Target, a putative restriction endonuclease domain-containing protein from Verrucomicrobiae (possibly one domain of it): MTSILDDPQVRQAVFPLSVQFYHQAGEMGLLSEDVELLEGTLVKKISKSPLHEWIVGWLAERLSQILGVGWLVRKEGPLTLLHSEPEPDLAVVLGALDDYRAAHPTTASLVIEVAISTLELDRQKARIYAAAGVLEYWIVRPEVSSIEVYRALSGGDYSEQILVGGPATLASKAVPGFAISVAELFQR

Starting minibinder: RKKYDVKKASDEELRAALLELAYEDIKSEFPDLDEERARKLAKEFFDENFKELAKLIRELWKR

Folding the sequences together gives this model.
Amino acid sequence: MTSILDDPQVRQAVFPLSVQFYHQAGEMGLLSEDVELLEGTLVKKISKSPLHEWIVGWLAERLSQILGVGWLVRKEGPLTLLHSEPEPDLAVVLGALDDYRAAHPTTASLVIEVAISTLELDRQKARIYAAAGVLEYWIVRPEVSSIEVYRALSGGDYSEQILVGGPATLASKAVPGFAISVAELFQR
Amino acid sequence: RKKYDVKKASDEELRAALLELAYEDIKSEFPDLDEERARKLAKEFFDENFKELAKLIRELWKR
């Protein structure tokens, strides 16, 4: 399995850090707010462009239009996983706000990352999300006006990976009723 | 719990903070170790890894 440490955006750590270490270090002020823990490694997050924020907002608005009671959309909210605590651009989780008052979600139905300069890192996150039971994972790729979709979670791996672009309508299997026109997303 | 300004903290301050975190991880993973043994193990782990970890932490705060 290719390690996240092979990503050129990730500074090599000498040893893997636990989630407990990461939380405690954060509480002590040792970590900046622009980091996340991935497979025991601290990874600095990239500044977000106007296009990145627009895409996240466009998607969040459409999710909010179709999600009802029992679903929550999180923007940049952490997921507390076994060896990682990523902060995906969007995550759709079961439950309500009060369910996460004391702890972050440990999985999600759908995770969406918008990859402007982070594509290889976001691809490496697929195995992290699959191991956590995230049913569906999208990497939005504005540079090529397409979305990489990871689906069919089985045994901790995604068995389906497709690239969706052009005039296609992309419908989430994990979030019933959520569908978008890929052309509409990227025409701006 | 003590808070640090990493941009101003000395290497000794970072060493002390990181050593305490290593000790807490060891106690969590091996709760049957007494405090003396856990701190010795934390120190041994830390002596091998301090410069690389401190370097990573300082690099996270660069702008």

All structures and binding effects here are predicted rather than measured, and they may be mistaken.

## Mutant 1

Problem: The starting sequence is the first working design. What happens on changing lysine 2 to arginine, in the binder's opening loop?

Solution: Computed binding goes down, so Lys2 stays. Neither version can be placed reliably on the target, which leaves no contacts to explain the difference.

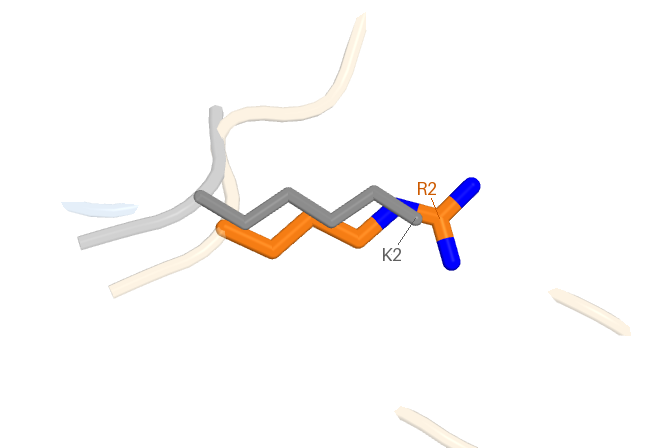
Lysine 2 to arginine, with the old side chain gray and the new one orange; target residues, otherwise blue, are too distant to appear. Throughout, dashed lines are the polar contacts of just the one model drawn; some don't hold up in repeat predictions, and the text doesn't count them.

## Mutant 2

Problem: In the binder's first helix, what is the effect of changing glutamate 24 to asparagine?

Solution: The predicted gain is large, and this mutant becomes the working design. The binder now has a well-defined position, with Asn24 making a backbone hydrogen bond to target Gln20 and a hydrogen bond to target Gln24. A short, neutral amide can both donate and accept hydrogen bonds, so it probably suits these glutamines better than a longer, charged carboxylate.

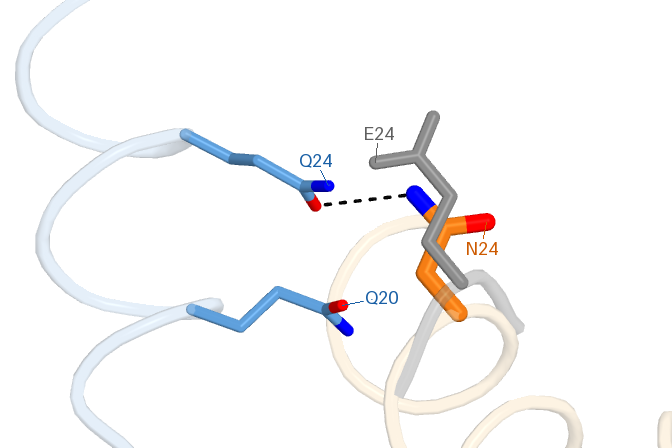
Glutamate 24 to asparagine, beside target Gln20 and Gln24.

## Mutant 3

Problem: The second helix takes two replacements, leucine 56 to isoleucine and glutamate 59 to isoleucine. How does the mutant fare?

Solution: The pair is expected to hurt and is not kept. Binder Leu56 rests against target Leu42, whereas Ile56 only grazes target Ala13. Glu59 has no consistent partner, and Ile59 just reaches target Lys44. Elsewhere, binder Lys3 gains contact with target Met28, while binder Leu60 loses target Leu31. Poorer hydrophobic packing is a plausible cause, though neither replacement can be singled out.

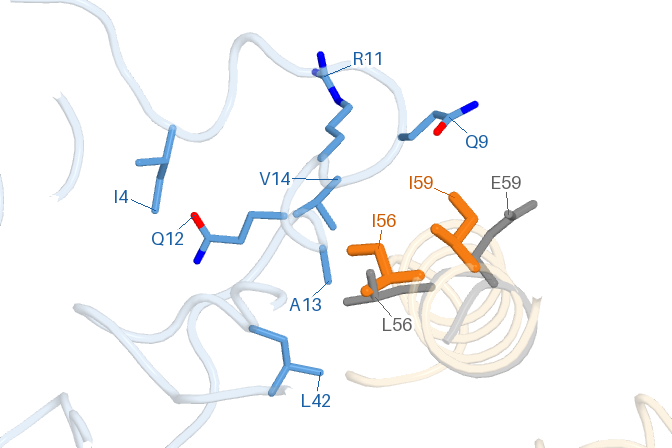
Leucine 56 to isoleucine and glutamate 59 to isoleucine, with target residues including Ala13 and Leu42.

## Mutant 4

Problem: What follows from changing leucine 21 to phenylalanine and aspartate 25 to alanine, both in the first helix?

Solution: Predicted binding is much weaker. In the working design, Leu21 nestles among target Phe21, Gln24, Ala25 and Met28, and Asp25 hydrogen-bonds to target Ser18 and Gln20. The mutant has no dependable placement. The ring may crowd the site, the missing hydrogen bonds may matter, or both.

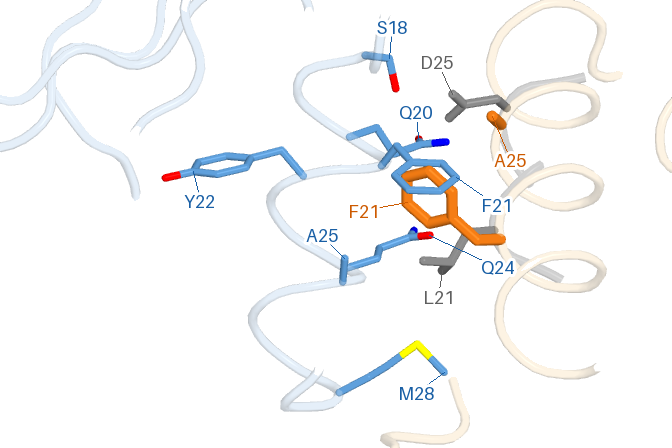
Leucine 21 to phenylalanine and aspartate 25 to alanine, overlaid on the earlier pose near target Ser18, Gln20, Phe21 and Met28.

## Mutant 5

Problem: What does changing binder leucine 21 to alanine do on its own?

Solution: Computed binding goes down sharply, and the binder's position becomes uncertain. Alanine's methyl group is probably too small to fill the space that leucine occupies among target Phe21, Gln24, Ala25 and Met28. Leu21 stays.

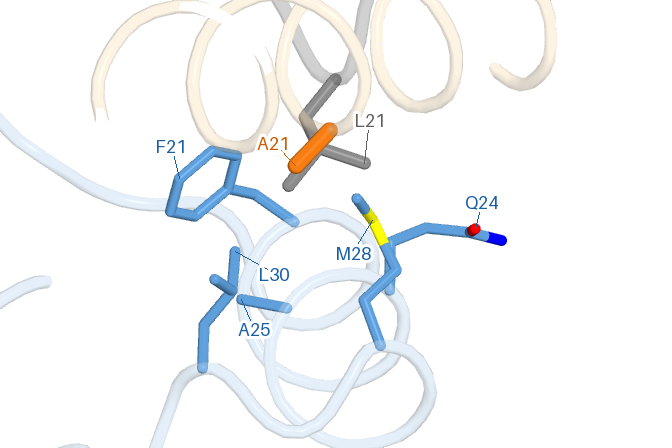
Leucine 21 to alanine, among target Phe21, Gln24, Ala25, Met28 and Leu30.

## Mutant 6

Problem: How does the design respond to changing asparagine 49 to histidine, in the second helix?

Solution: The replacement is computed to be favorable and joins Asn24 in the working design. Asn49 lies against target Phe15, while His49 has no lasting contact with the target in this mutant. The contacts therefore do not explain the improvement.

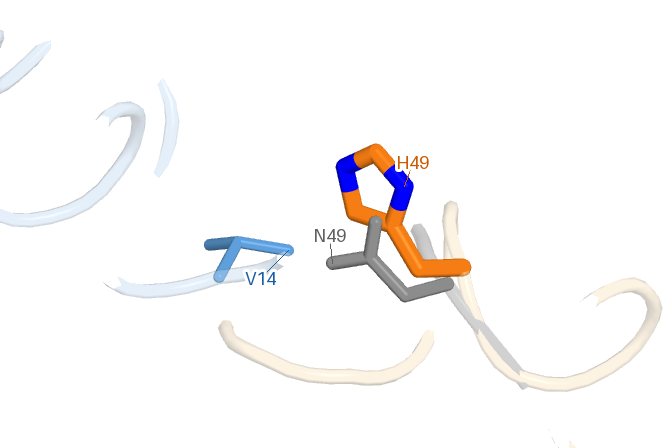
Asparagine 49 to histidine near target Val14, with the old binder overlaid on the new pose.

## Mutant 7

Problem: In the first helix, what comes of changing leucine 18 to methionine?

Solution: There is a large predicted loss. Binder Leu18 sits against target Phe21, but Met18 only brushes that ring and target Leu30. Both side chains are hydrophobic, so shape is the likely issue: slender, flexible methionine may fit less snugly than branched leucine.

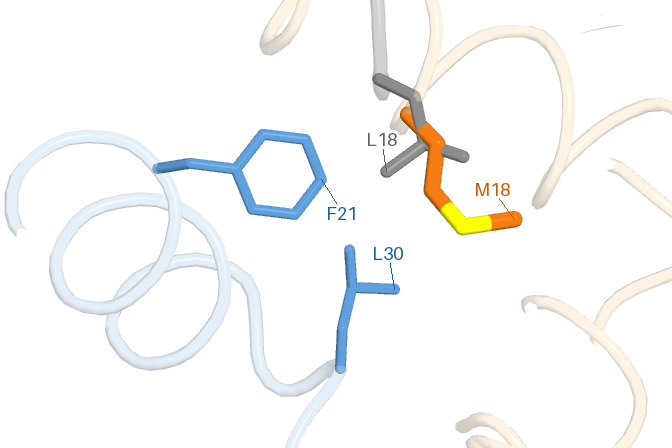
Leucine 18 to methionine, beside target Phe21 and Leu30.

## Mutant 8

Problem: What is the effect of changing lysine 3 to glycine, in the opening loop?

Solution: This is expected to hurt a great deal. Binder Lys3 leans on target Glu27, and with glycine the binder no longer settles into a clear position. Glycine removes a positive side chain next to an acidic one and makes the backbone more flexible; either effect could contribute.

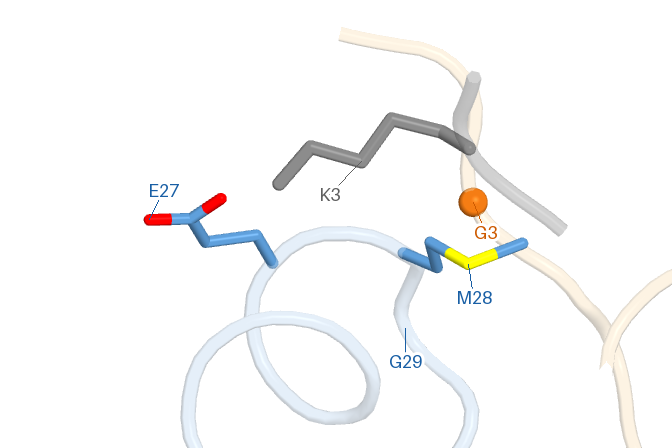
Lysine 3 to glycine, near target Glu27, Met28 and Gly29.

## Mutant 9

Problem: Further along that loop, how does changing valine 6 to leucine turn out?

Solution: Predicted binding is far weaker. Binder Val6 meets target Leu30, whereas the mutant cannot be placed with confidence. Leucine is also hydrophobic but reaches further, which suggests that this spot has little room for a longer side chain.

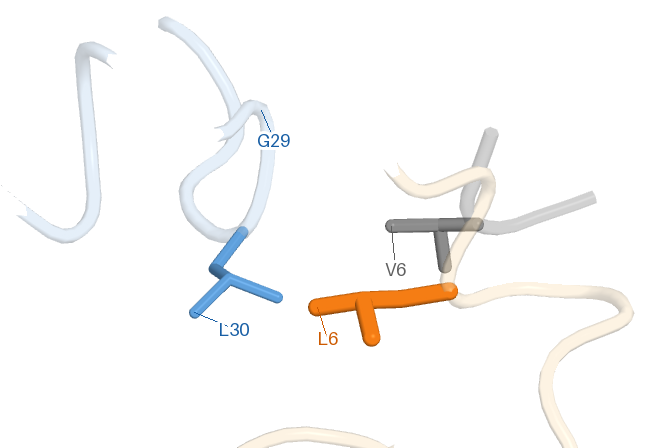
Valine 6 to leucine, beside target Gly29 and Leu30.

## Mutant 10

Problem: What happens when lysine 3 to glutamate, in the loop, is combined with alanine 17 to leucine, in the first helix?

Solution: The combination is computed to be highly unfavorable. In the working design, Lys3 contacts target Glu27, and Ala17 lightly touches target Met28 and Leu30. No reliable arrangement emerges for the mutant. Glu3 might be repelled by target Glu27, and Leu17 might be too bulky, but the two effects cannot be separated here.

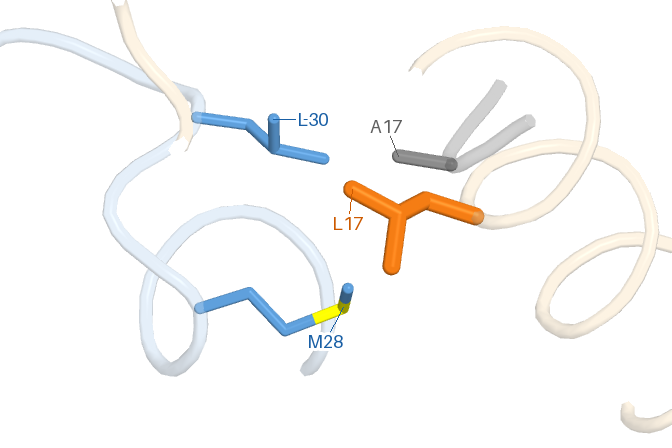
Alanine 17 to leucine, next to target Met28 and Leu30.

## Mutant 11

Problem: One replacement falls in each helix: leucine 21 to valine and leucine 41 to alanine. What is the result?

Solution: Computed binding goes down steeply, and the binding position is left unresolved. Valine may be too short to match leucine's reach to target Phe21, Gln24, Ala25 and Met28. However, binder Leu41 contacts target Ile4, so trimming it could also be responsible.

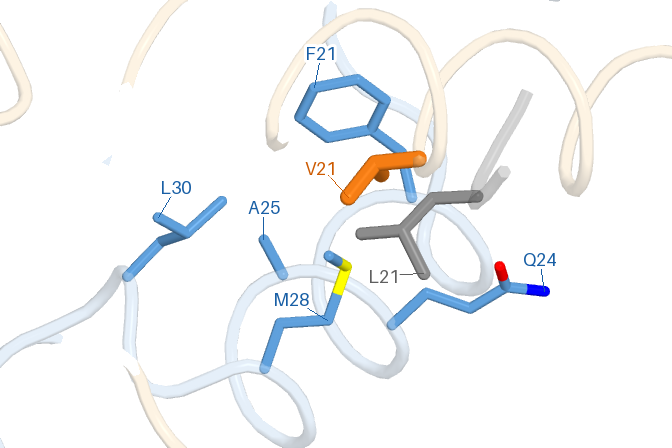
Leucine 21 to valine, among target Phe21, Gln24, Ala25, Met28 and Leu30.

## Mutant 12

Problem: How does changing binder leucine 21 to tyrosine compare with the working design?

Solution: It brings a large predicted loss, with no trustworthy placement of the binder. A rigid ring with a polar hydroxyl probably cannot fit where leucine meets target Phe21, Gln24, Ala25 and Met28. Since alanine alone also fares badly, the site seems to need leucine's size and shape. The paired mutants carrying phenylalanine and valine are consistent with this.

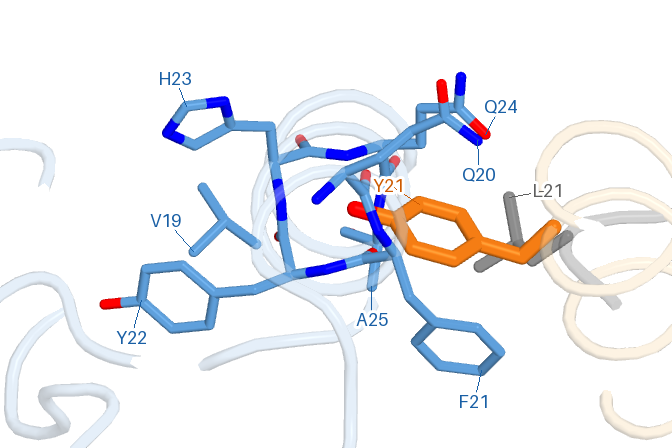
Leucine 21 to tyrosine, overlaid on the earlier pose beside target Val19 through Ala25.

## Mutant 13

Problem: What happens when arginine 1 to leucine, at the start of the loop, is combined with alanine 22 to isoleucine, in the first helix?

Solution: Predicted binding is stronger, and both replacements enter the working design. Arg1 only skims target Met28, while Leu1 lies against target Gln24, Glu27 and Met28. Binder position 22 has marginal contact with target Phe21 before and after. Elsewhere, binder Ala17 settles onto target Leu30, and binder Leu18 eases away from target Phe21.

Leu1 may help by covering the methionine and the carbon portions of its polar neighbors. Without a mutant that separates the pair, Ile22 may equally deserve credit.

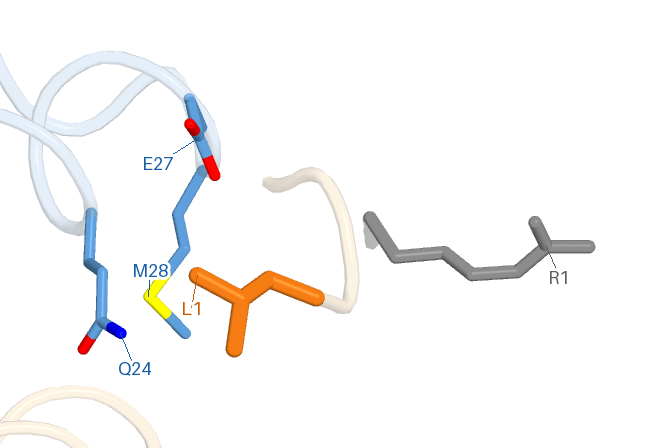
Arginine 1 to leucine, with target Gln24, Glu27 and Met28.

## Mutant 14

Problem: What is the effect of changing lysine 3 to arginine, in the loop, along with leucine 60 to methionine, in the second helix?

Solution: Computed binding is essentially unchanged, and the working design stays as it is. Binder Lys3 now rests on target Met28, whereas Arg3 hydrogen-bonds to the backbone of target Glu27. Met60 keeps leucine's contacts with target Leu31 and Val35 and adds Leu42. Binder Glu48 also gains a salt bridge to target Arg11.

The added contacts bring no clear predicted gain. Both replacements may be tolerated because they preserve chemical character, or their effects may cancel.

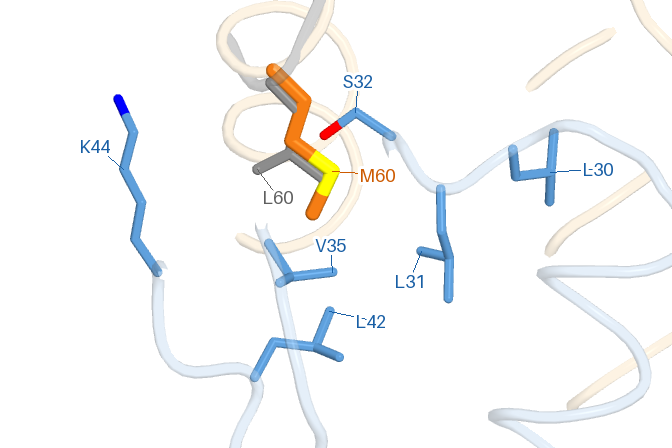
Leucine 60 to methionine, with target residues including Leu31, Val35 and Leu42.

## Mutant 15

Problem: In the first helix, what does changing leucine 18 to isoleucine do?

Solution: The replacement is expected to hurt severely. Binder Leu18 now makes only glancing contact with target Phe21 and Leu30, and Ile18 has no persistent partner. Such light contacts hardly explain so large an effect. Together with the methionine result, it hints that leucine's exact shape matters, perhaps also for the binder's own fold.

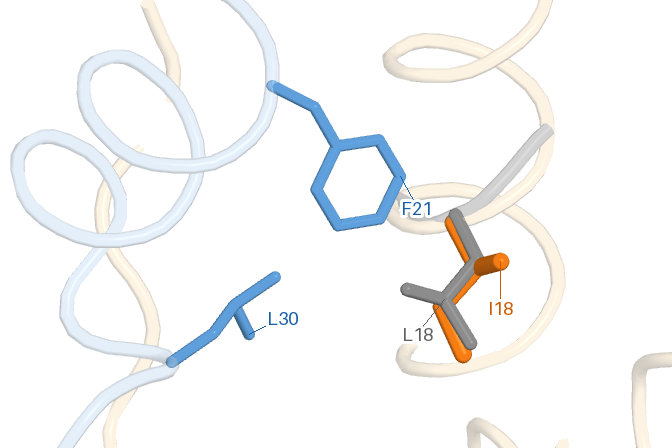
Leucine 18 to isoleucine, near target Phe21 and Leu30.

## Mutant 16

Problem: How does the design fare on changing lysine 2 to alanine, in the loop, and leucine 60 to aspartate, in the second helix?

Solution: Predicted binding is much weaker, and the mutant has no well-defined place on the target. Binder Lys2 scarcely reaches target Met28, but Leu60 fits against target Leu31 and Val35. Putting a charged carboxylate on that hydrophobic patch is a plausible cause, although a contribution from Ala2 cannot be excluded.

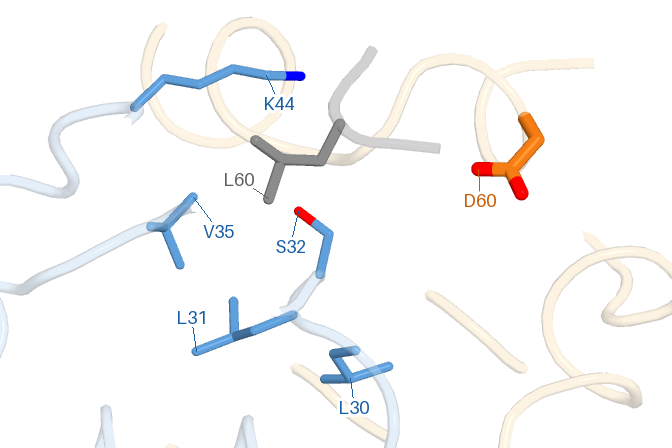
Leucine 60 to aspartate, overlaid on the earlier pose near target Leu30, Leu31, Ser32, Val35 and Lys44.

## Mutant 17

Problem: What follows from changing alanine 17 to valine, in the first helix?

Solution: This is computed to be strongly unfavorable, so Ala17 stays. Alanine contacts target Leu30, and valine reaches both Leu30 and Met28. Yet binder Tyr4 and Ile57 lose their contact with target Leu30, and binder Leu60 loses target Leu31. The extra bulk appears to push other parts of the binder off the surface, which would also fit the paired mutant carrying Leu17.

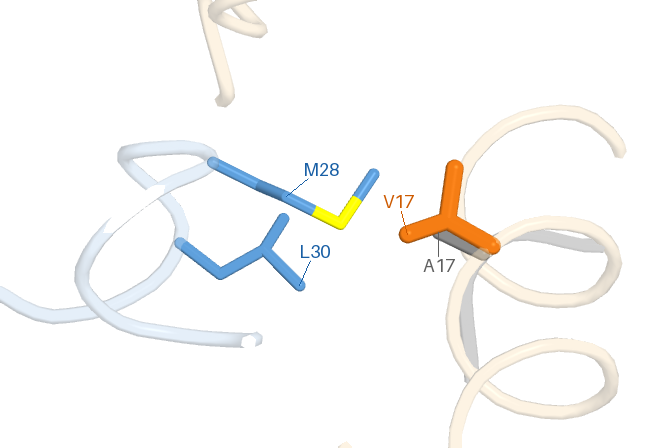
Alanine 17 to valine beside target Met28 and Leu30, with the old binder overlaid on the new pose.

## The resulting design

The best design overall is mutant 13: LKKYDVKKASDEELRAALLELIYNDIKSEFPDLDEERARKLAKEFFDEHFKELAKLIRELWKR

It carries arginine 1 to leucine, alanine 22 to isoleucine, glutamate 24 to asparagine and asparagine 49 to histidine. Its predicted binding is far stronger than that of the starting design, and its interface is modelled with confidence.

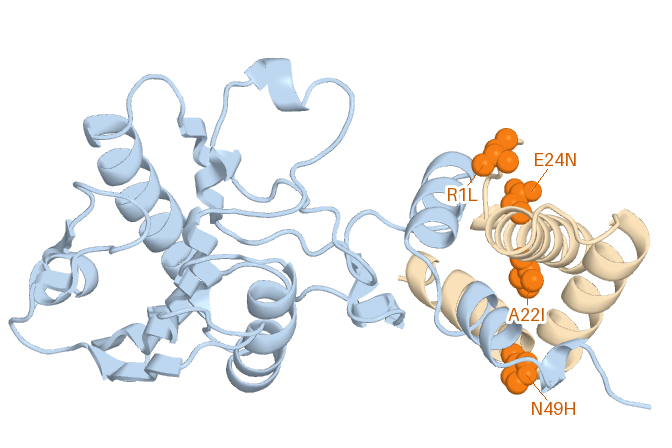
The whole final complex, with the target pale blue, the binder pale orange and the side chains that differ from the start as orange spheres.

## What this target wants

The predictions favor closely fitted hydrophobic side chains around target Phe21, Met28 and Leu30. In the binder, that means leucine at positions 18 and 21, valine at 6 and a small alanine at 17. In the loop, Leu1 and Lys3 cover target Met28, while Tyr4 makes a backbone-to-backbone hydrogen bond with it and also meets target Leu30. A long, positive side chain seems to suit position 3.

Beside this patch, the predictions favor short hydrogen-bonding side chains. Binder Asn24, Asp25 and Ser28 together engage target Ser18, Gln20 and Gln24.

The second helix supplies mostly hydrophobic and aromatic partners. Binder His49 lies against target Phe15 in the final model, and Phe50 and Leu53 cover target Leu17. Leu56 meets target Leu42, Ile57 meets target Leu30, and Leu60 meets target Leu31 and Val35. Trp61 spans target Leu30 to Ser32 and hydrogen-bonds to the Leu30 backbone. Several of these roles rest on the model alone, since no mutant probes them.

The predictions argue against extra bulk at binder positions 6 and 17, a different size or shape at 18 and 21, glycine at 3 and glutamate at 24. Paired replacements also caution, less firmly, against negative charge at 3 or 60 and against removing Asp25. On this surface, a side chain that adds contacts is not expected to help if it displaces those already in place.